Researcher: The target is PTS sugar transporter subunit IIB from Frigoribacterium.

Target sequence: MKIITVCGMGIGTSVLLKMNAEKALRALDVDADVEAADIGTARGAARTAQIVLTSADLVEELGEVPSKVIVIDNFTSVAEIQAKLQESIA

Starting minibinder: SVNFNGPAEQLRLLRVVRRVFYRLLRRLARRSSRLSRRALRRFLREFRRELKRELNWADPAEFNRFWRALAREATRKVRRVFASPAAYDYYRRQ

Modeller: All structures and binding effects here are computed, not measured.

Researcher: The first round mutates the binder with N5D and R18Q. Loop residue Asn5 hydrogen-bonds to target Lys23. Arg18, in helix 1, lies against target Gly10 and Ile11, hydrogen-bonding to Thr13 and the Met9 and Ile11 backbone.

Modeller: Predicted binding is improved, making this the incumbent. Asp5 forms a salt bridge with target Lys23, while Gln18 keeps the packing and backbone bond at Ile11. Charge pairing may help, though neither mutation is tested alone.

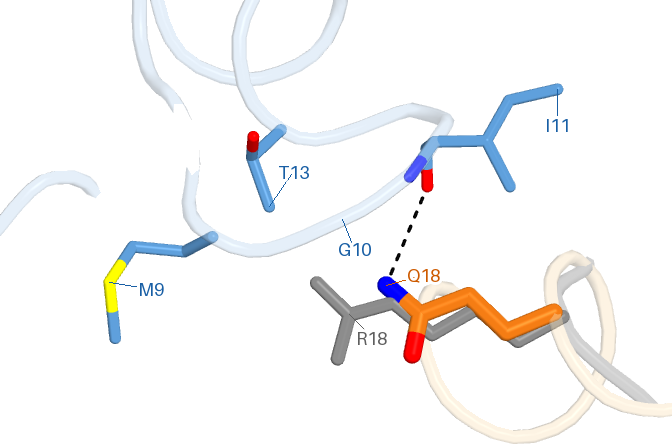
R18Q beside target Met9, Gly10, Ile11 and Thr13, with the old side chain gray, the new orange and the target blue. In every panel, a dashed line is a polar contact in that particular model; the text follows the consensus of the predictions, so the two can differ.

Researcher: Next come D5Y and Q10F. Asp5 holds that salt bridge; Gln10, in helix 1, touches target Leu16 and Thr76 and hydrogen-bonds to Asn20.

Modeller: The pair is computed to be strongly unfavorable. Tyr5 only grazes the target, and Phe10 rests on its Leu16, Phe75 and Thr76. Greasy contact apparently cannot replace the lost polar bonds.

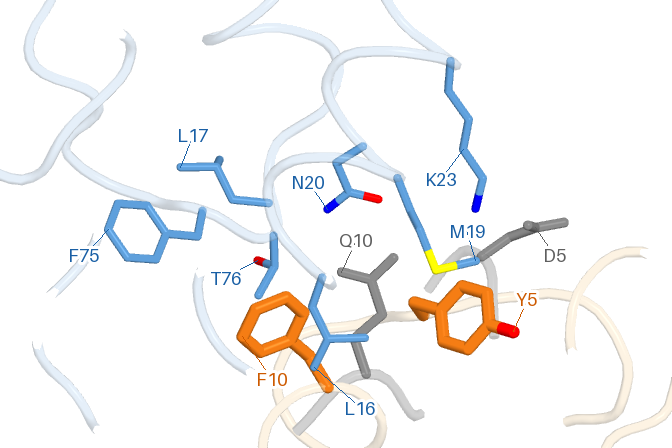
Q10F and D5Y near target Leu16, Asn20, Lys23 and Phe75.

Researcher: What about F4P and Q18I? Loop residue Phe4 brushes target Met19 and Lys23, and Gln18 bonds to the target's Ile11 backbone.

Modeller: Predicted binding is sharply reduced, and the binder has no reliable placement. Isoleucine cannot hydrogen-bond through its side chain and proline restricts the loop, so either could be responsible.

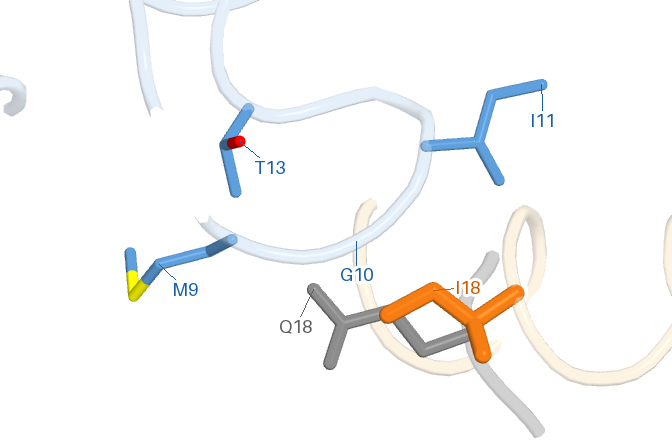
Q18I with target Met9, Gly10, Ile11 and Thr13.

Researcher: And L14Y with R72K? Leu14, in helix 1, sits against target Gly12, Thr13 and Leu16. Arg72, in helix 3, has no lasting contact.

Modeller: This is computed to be unfavorable. Tyr14 reaches the target's Phe75 and Met9 backbone but leaves Gly12 and Leu16, while Lys72 stays unengaged. The ring may fit less snugly than leucine.

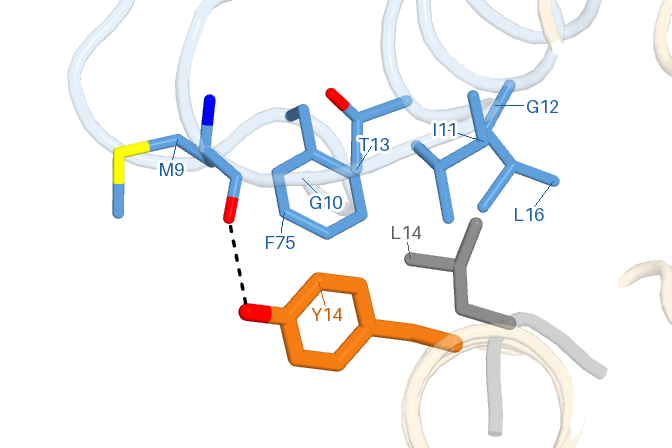
L14Y among target Met9, Gly12, Thr13, Leu16 and Phe75.

Researcher: How do L11M and E62W fare? Leu11, in helix 1, skims target Thr76; Glu62, in helix 3, skims target Met19 and Lys23.

Modeller: Predicted binding is essentially unchanged, so the incumbent stays. Met11 remains peripheral. Trp62 covers target Leu16 and Met19, but binder Trp57 loses Met19, perhaps trading one contact for another.

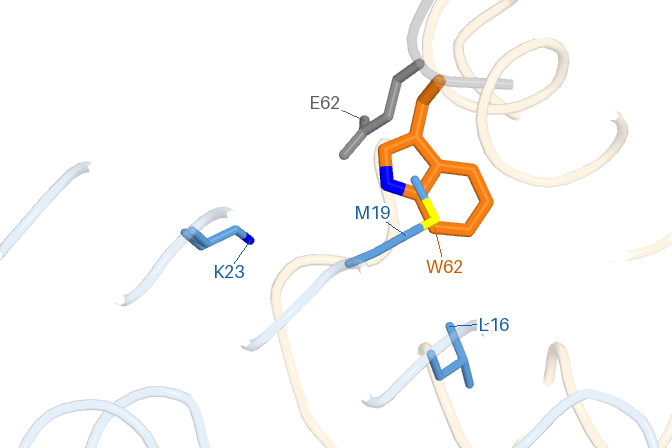
E62W beside target Leu16, Met19 and Lys23.

Researcher: Now F4L and Q18L, again replacing the lightly touching Phe4 and the backbone-bonded Gln18.

Modeller: They are computed to be very unfavorable. Leu4 contacts target Met19 and Lys23, and Leu18 lies on target Gly10 and Ile11 without a hydrogen bond. That loop probably prefers a polar partner, although position 4 changes in both rounds that test this.

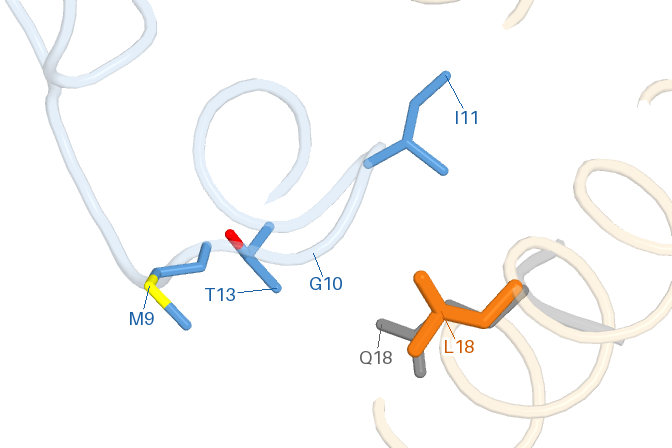
Q18L near target Met9, Gly10, Ile11 and Thr13.

Researcher: Then A58D and E73N? Ala58 is in a loop, without stable target contact. Glu73, in helix 3, leans on target Ile11 and hydrogen-bonds to the Gly12 backbone.

Modeller: Predicted binding is greatly reduced. Asp58 stays unengaged, and Asn73 keeps both interactions while adding target Val15. Binder Arg76, however, loses its salt bridge to target Asp38, which may account for part of the drop.

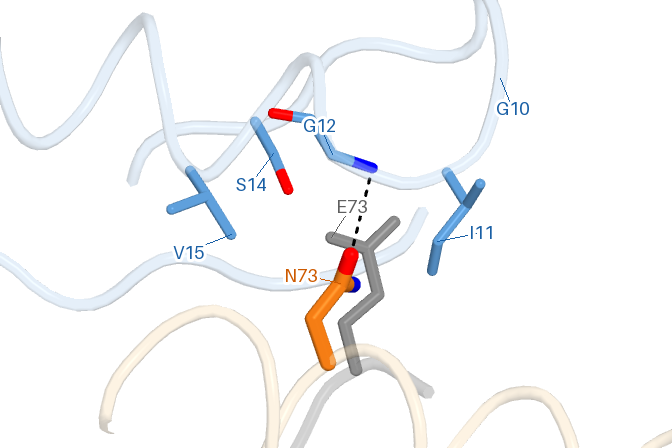
E73N with target Ile11, Gly12 and Val15.

Researcher: Another round pairs Y22F with E73A. Tyr22, in helix 1, just brushes target Ile11, and Glu73 contacts Ile11 and Gly12.

Modeller: Here too, predicted binding is much reduced. Phe22 remains marginal, Ala73 scarcely reaches the target, and binder Arg76 again loses target Asp38. Removing the glutamate may unsettle this stretch of helix.

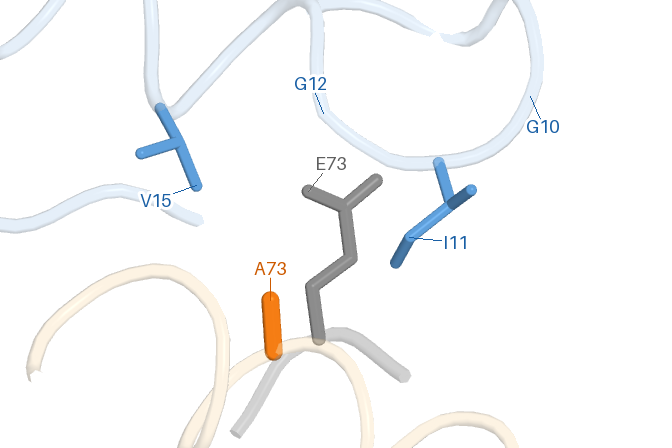
E73A near target Ile11, Gly12 and Val15.

Researcher: What of P60Q and A69D, both in helix 3? Pro60 makes no persistent contact, while Ala69 touches target Val15 and Lys18.

Modeller: The pair is computed to be favorable and becomes the incumbent. Asp69 keeps those contacts and adds a salt bridge to target Lys18. Binder Leu14 also gains target Phe75, and Gln18 bonds to the target's Met9 backbone. The charge pair is a plausible cause, though Gln60, still off the interface, could act indirectly.

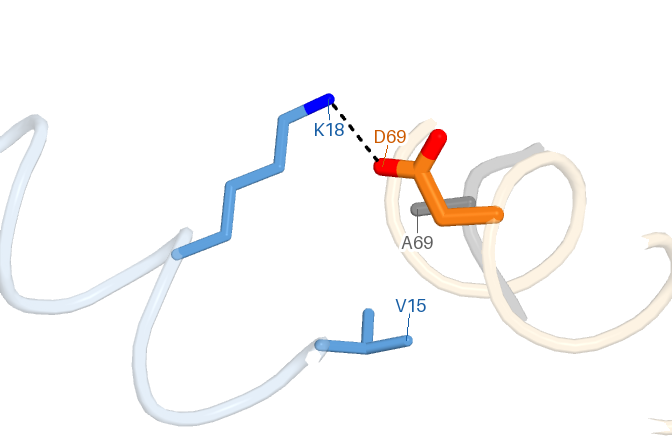
A69D beside target Val15 and Lys18.

Researcher: Next are Q10E and L14G. Gln10 contacts target Leu16 and Asn20; Leu14 nestles among target Gly12, Thr13, Leu16 and Phe75.

Modeller: Predicted binding is severely reduced, leaving no trustworthy arrangement of the complex. Glycine removes a central hydrophobic side chain and tends to loosen helices, though the new charge at position 10 may contribute.

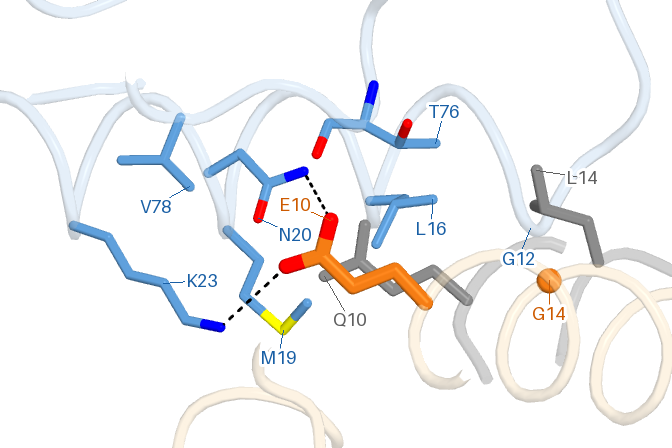
Q10E and L14G near target Gly12, Leu16 and Asn20.

Researcher: What happens with F66L and E73P? Phe66, in helix 3, rests on target Val15, and Glu73 still contacts target Ile11 and Gly12.

Modeller: The combination is computed to be highly unfavorable. Leu66 and Pro73 make only glancing contact, and the bond to target Gly12 disappears. Proline may distort the helix, compounding the loss of the ring.

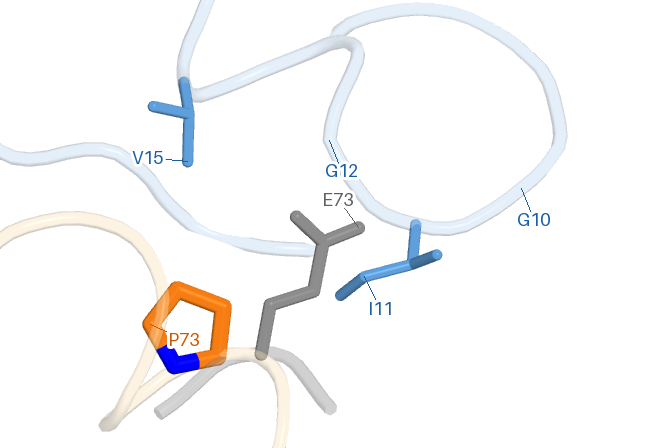
E73P with target Ile11, Gly12 and Val15.

Researcher: And F21I with E73N? Phe21, in helix 1, shares target Ile11 with Glu73.

Modeller: Predicted binding is reduced. Ile21 still touches target Ile11, but Asn73 abandons Ile11 and Gly12 to hydrogen-bond with target Ser14. Binder Gln18 also loses some contact, suggesting a looser hold on the target loop.

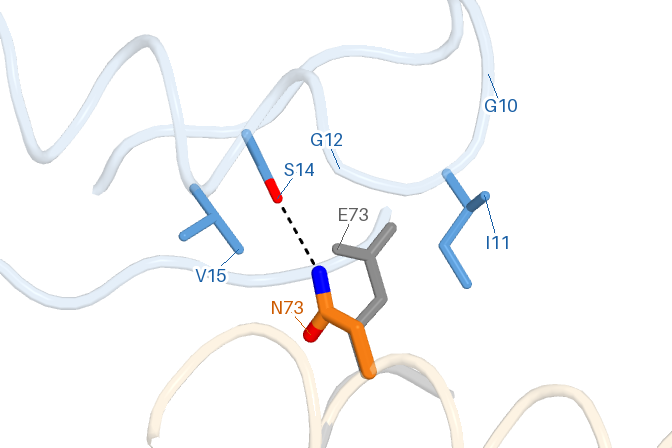
E73N beside target Ile11, Gly12 and Ser14.

Researcher: Consider P7R and F66L. Pro7, in helix 1, grazes target Thr76, and Phe66 covers target Val15.

Modeller: These are computed to be strongly unfavorable. Arg7 settles against target Thr76 and Leu66 keeps Val15, while binder Leu14 loses target Phe75. The contacts hardly explain so large a drop.

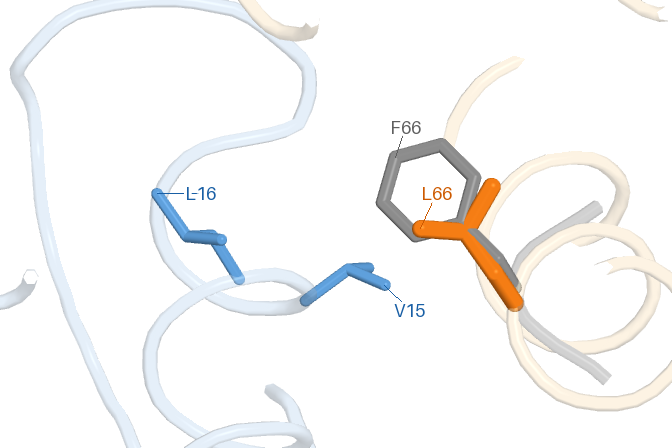
F66L near target Val15 and Leu16.

Researcher: How about F21L and F66M, replacing the rings on target Ile11 and Val15, respectively?

Modeller: Predicted binding is far reduced. Leu21 stays on target Ile11, whereas Met66 moves from Val15 to Met19. Every Phe66 replacement has accompanied a large loss, so its ring may brace the interface or the binder's core, though it never changes alone.

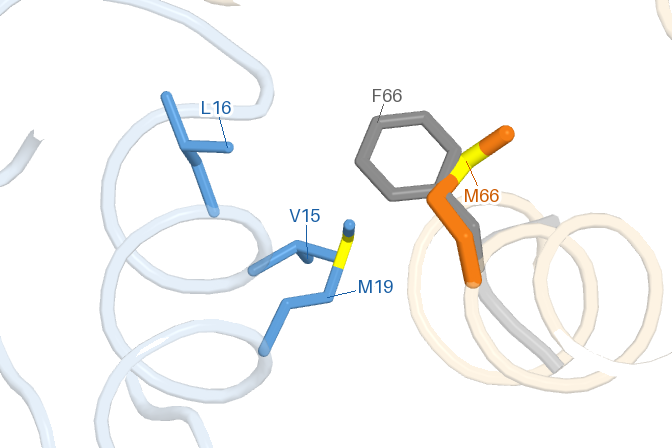
F66M with target Val15, Leu16 and Met19.

Researcher: Now P7N and L14F. Pro7 lies at the edge by target Thr76, and Leu14 touches target Gly12, Thr13, Leu16 and Phe75.

Modeller: This round is computed to be very unfavorable. Asn7 makes only faint contact. Phe14 keeps target Thr13 and Phe75 but loses Gly12 and Leu16, and binder Gln10 and Gln18 shed contacts too. The larger ring may displace helix 1.

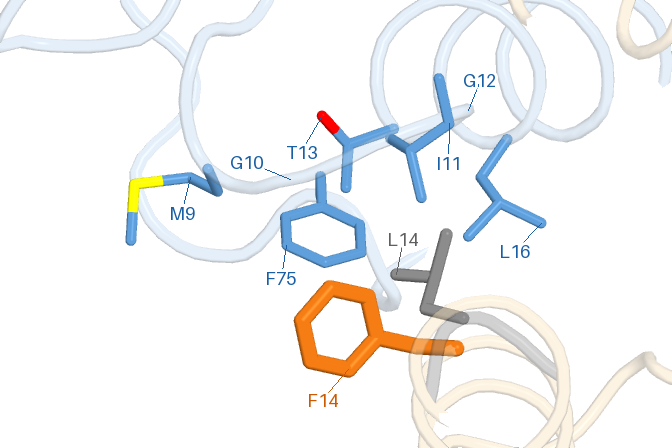
L14F among target Gly12, Thr13, Leu16 and Phe75.

Researcher: What do Q10M and R76N do? Gln10 hydrogen-bonds to target Asn20, and Arg76, in helix 3, forms a salt bridge with target Asp38.

Modeller: They leave predicted binding reduced. Met10 touches target Leu16, Asn20 and Thr76 without the hydrogen bond, and Asn76 offers Asp38 only a neutral hydrogen bond. Either weakened polar interaction could matter.

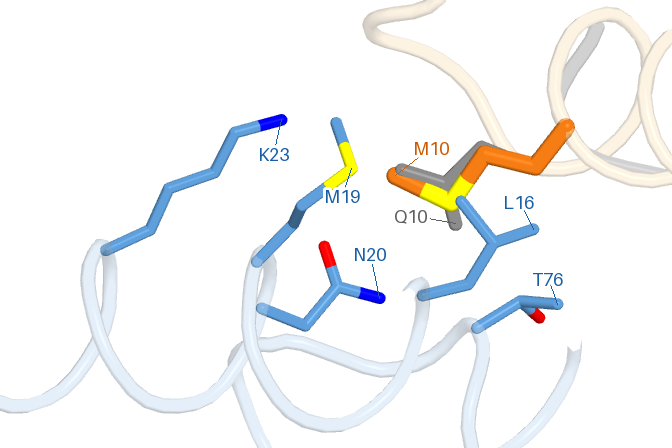
Q10M beside target Leu16, Asn20 and Thr76.

Researcher: And R76S with R80Y? Both helix 3 arginines pair with target Asp38.

Modeller: That is computed to be unfavorable. Ser76 hydrogen-bonds to target Asp38, while Tyr80 has no stable contact. The carboxylate probably benefits from a positive partner.

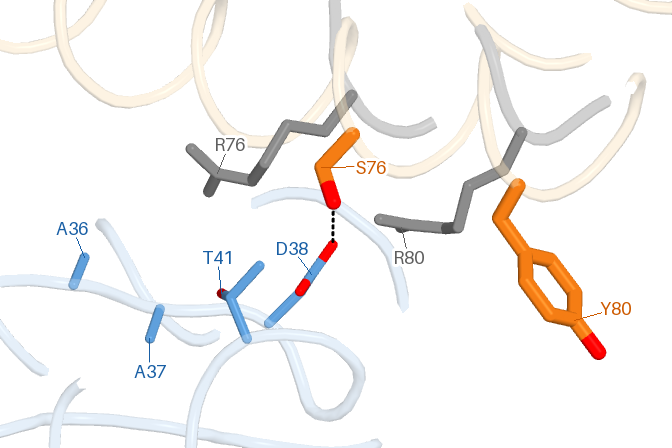
R76S and R80Y near target Asp38 and Thr41.

Researcher: What about L14F with Y22W? Leu14 spans target Gly12, Thr13, Leu16 and Phe75, and Tyr22 skims target Ile11.

Modeller: Predicted binding is reduced, though less than when L14F accompanies P7N. Trp22 has no lasting contact, and Phe14 again loses target Gly12 and Leu16. As with tyrosine, this suggests a site shaped for leucine.

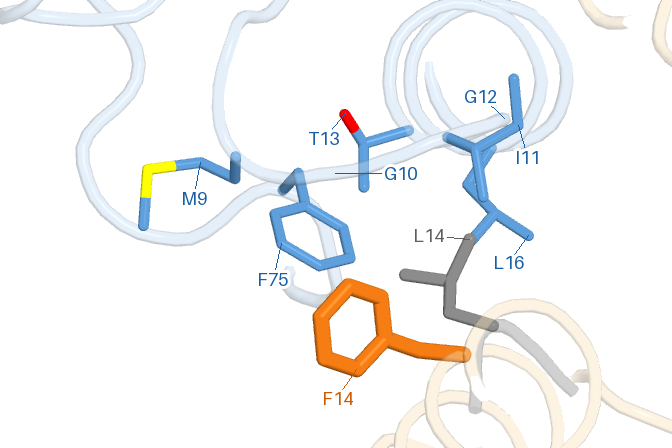
L14F with target Gly12, Thr13, Leu16 and Phe75.

Researcher: Then E73V and R80P? Glu73 touches target Ile11 and bonds to Gly12, and Arg80 pairs with target Asp38.

Modeller: Predicted binding is about unchanged, and the incumbent stands. Val73 makes only light contact and Pro80 none that persists. Binder Arg72 now bonds to the target's Ala36 backbone and binder Lys77 meets target Ile11, possibly compensating. Neither original side chain appears indispensable.

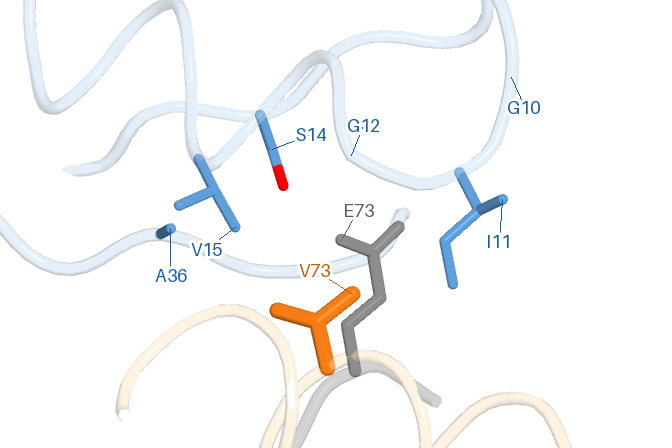
E73V near target Ile11, Ser14, Val15 and Ala36.

Researcher: Which design is best overall?

Modeller: The one carrying N5D, R18Q, P60Q and A69D. Its predicted binding is greatly improved over the start, and its modelled interface is confident.

Final sequence: SVNFDGPAEQLRLLRVVQRVFYRLLRRLARRSSRLSRRALRRFLREFRRELKRELNWADQAEFNRFWRDLAREATRKVRRVFASPAAYDYYRRQ

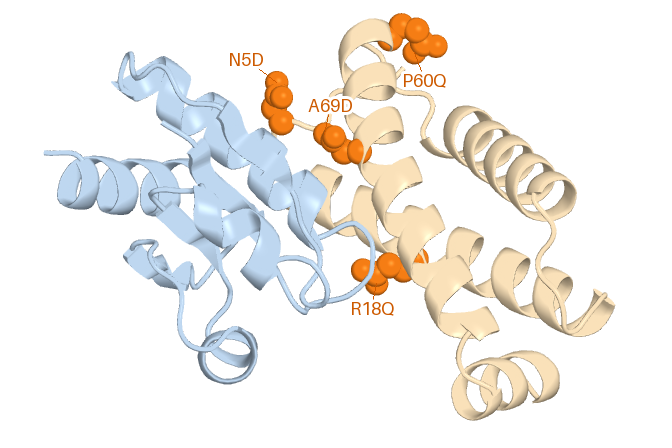
The whole final complex, with the target pale blue, the binder pale orange and side chains that differ from the start as orange spheres.

Researcher: What does this target want from a binder?

Modeller: The predictions favor a close-fitting hydrophobic center ringed by matched polar groups, although paired mutations leave individual contributions uncertain. In the center, binder Leu14 fits target Gly12, Thr13, Leu16 and Phe75. Binder Phe21 and Leu70 flank target Ile11, Phe66 covers target Val15, and Trp57 meets target Met19.

Around it, they favor acids at binder positions 5 and 69, facing target Lys23 and Lys18, and arginine at 76, facing target Asp38. Glutamine suits position 10, bonding to target Asn20, and position 18, bonding to the target's Met9 and Ile11 backbone. Binder Glu73 usually fares better than its replacements, though valine is tolerated alongside the loss of Arg80.

They argue against rings or glycine at binder position 14, leucine or methionine at 66, nonpolar side chains at 5, 10 and 18, and leaving target Asp38 without a positive partner.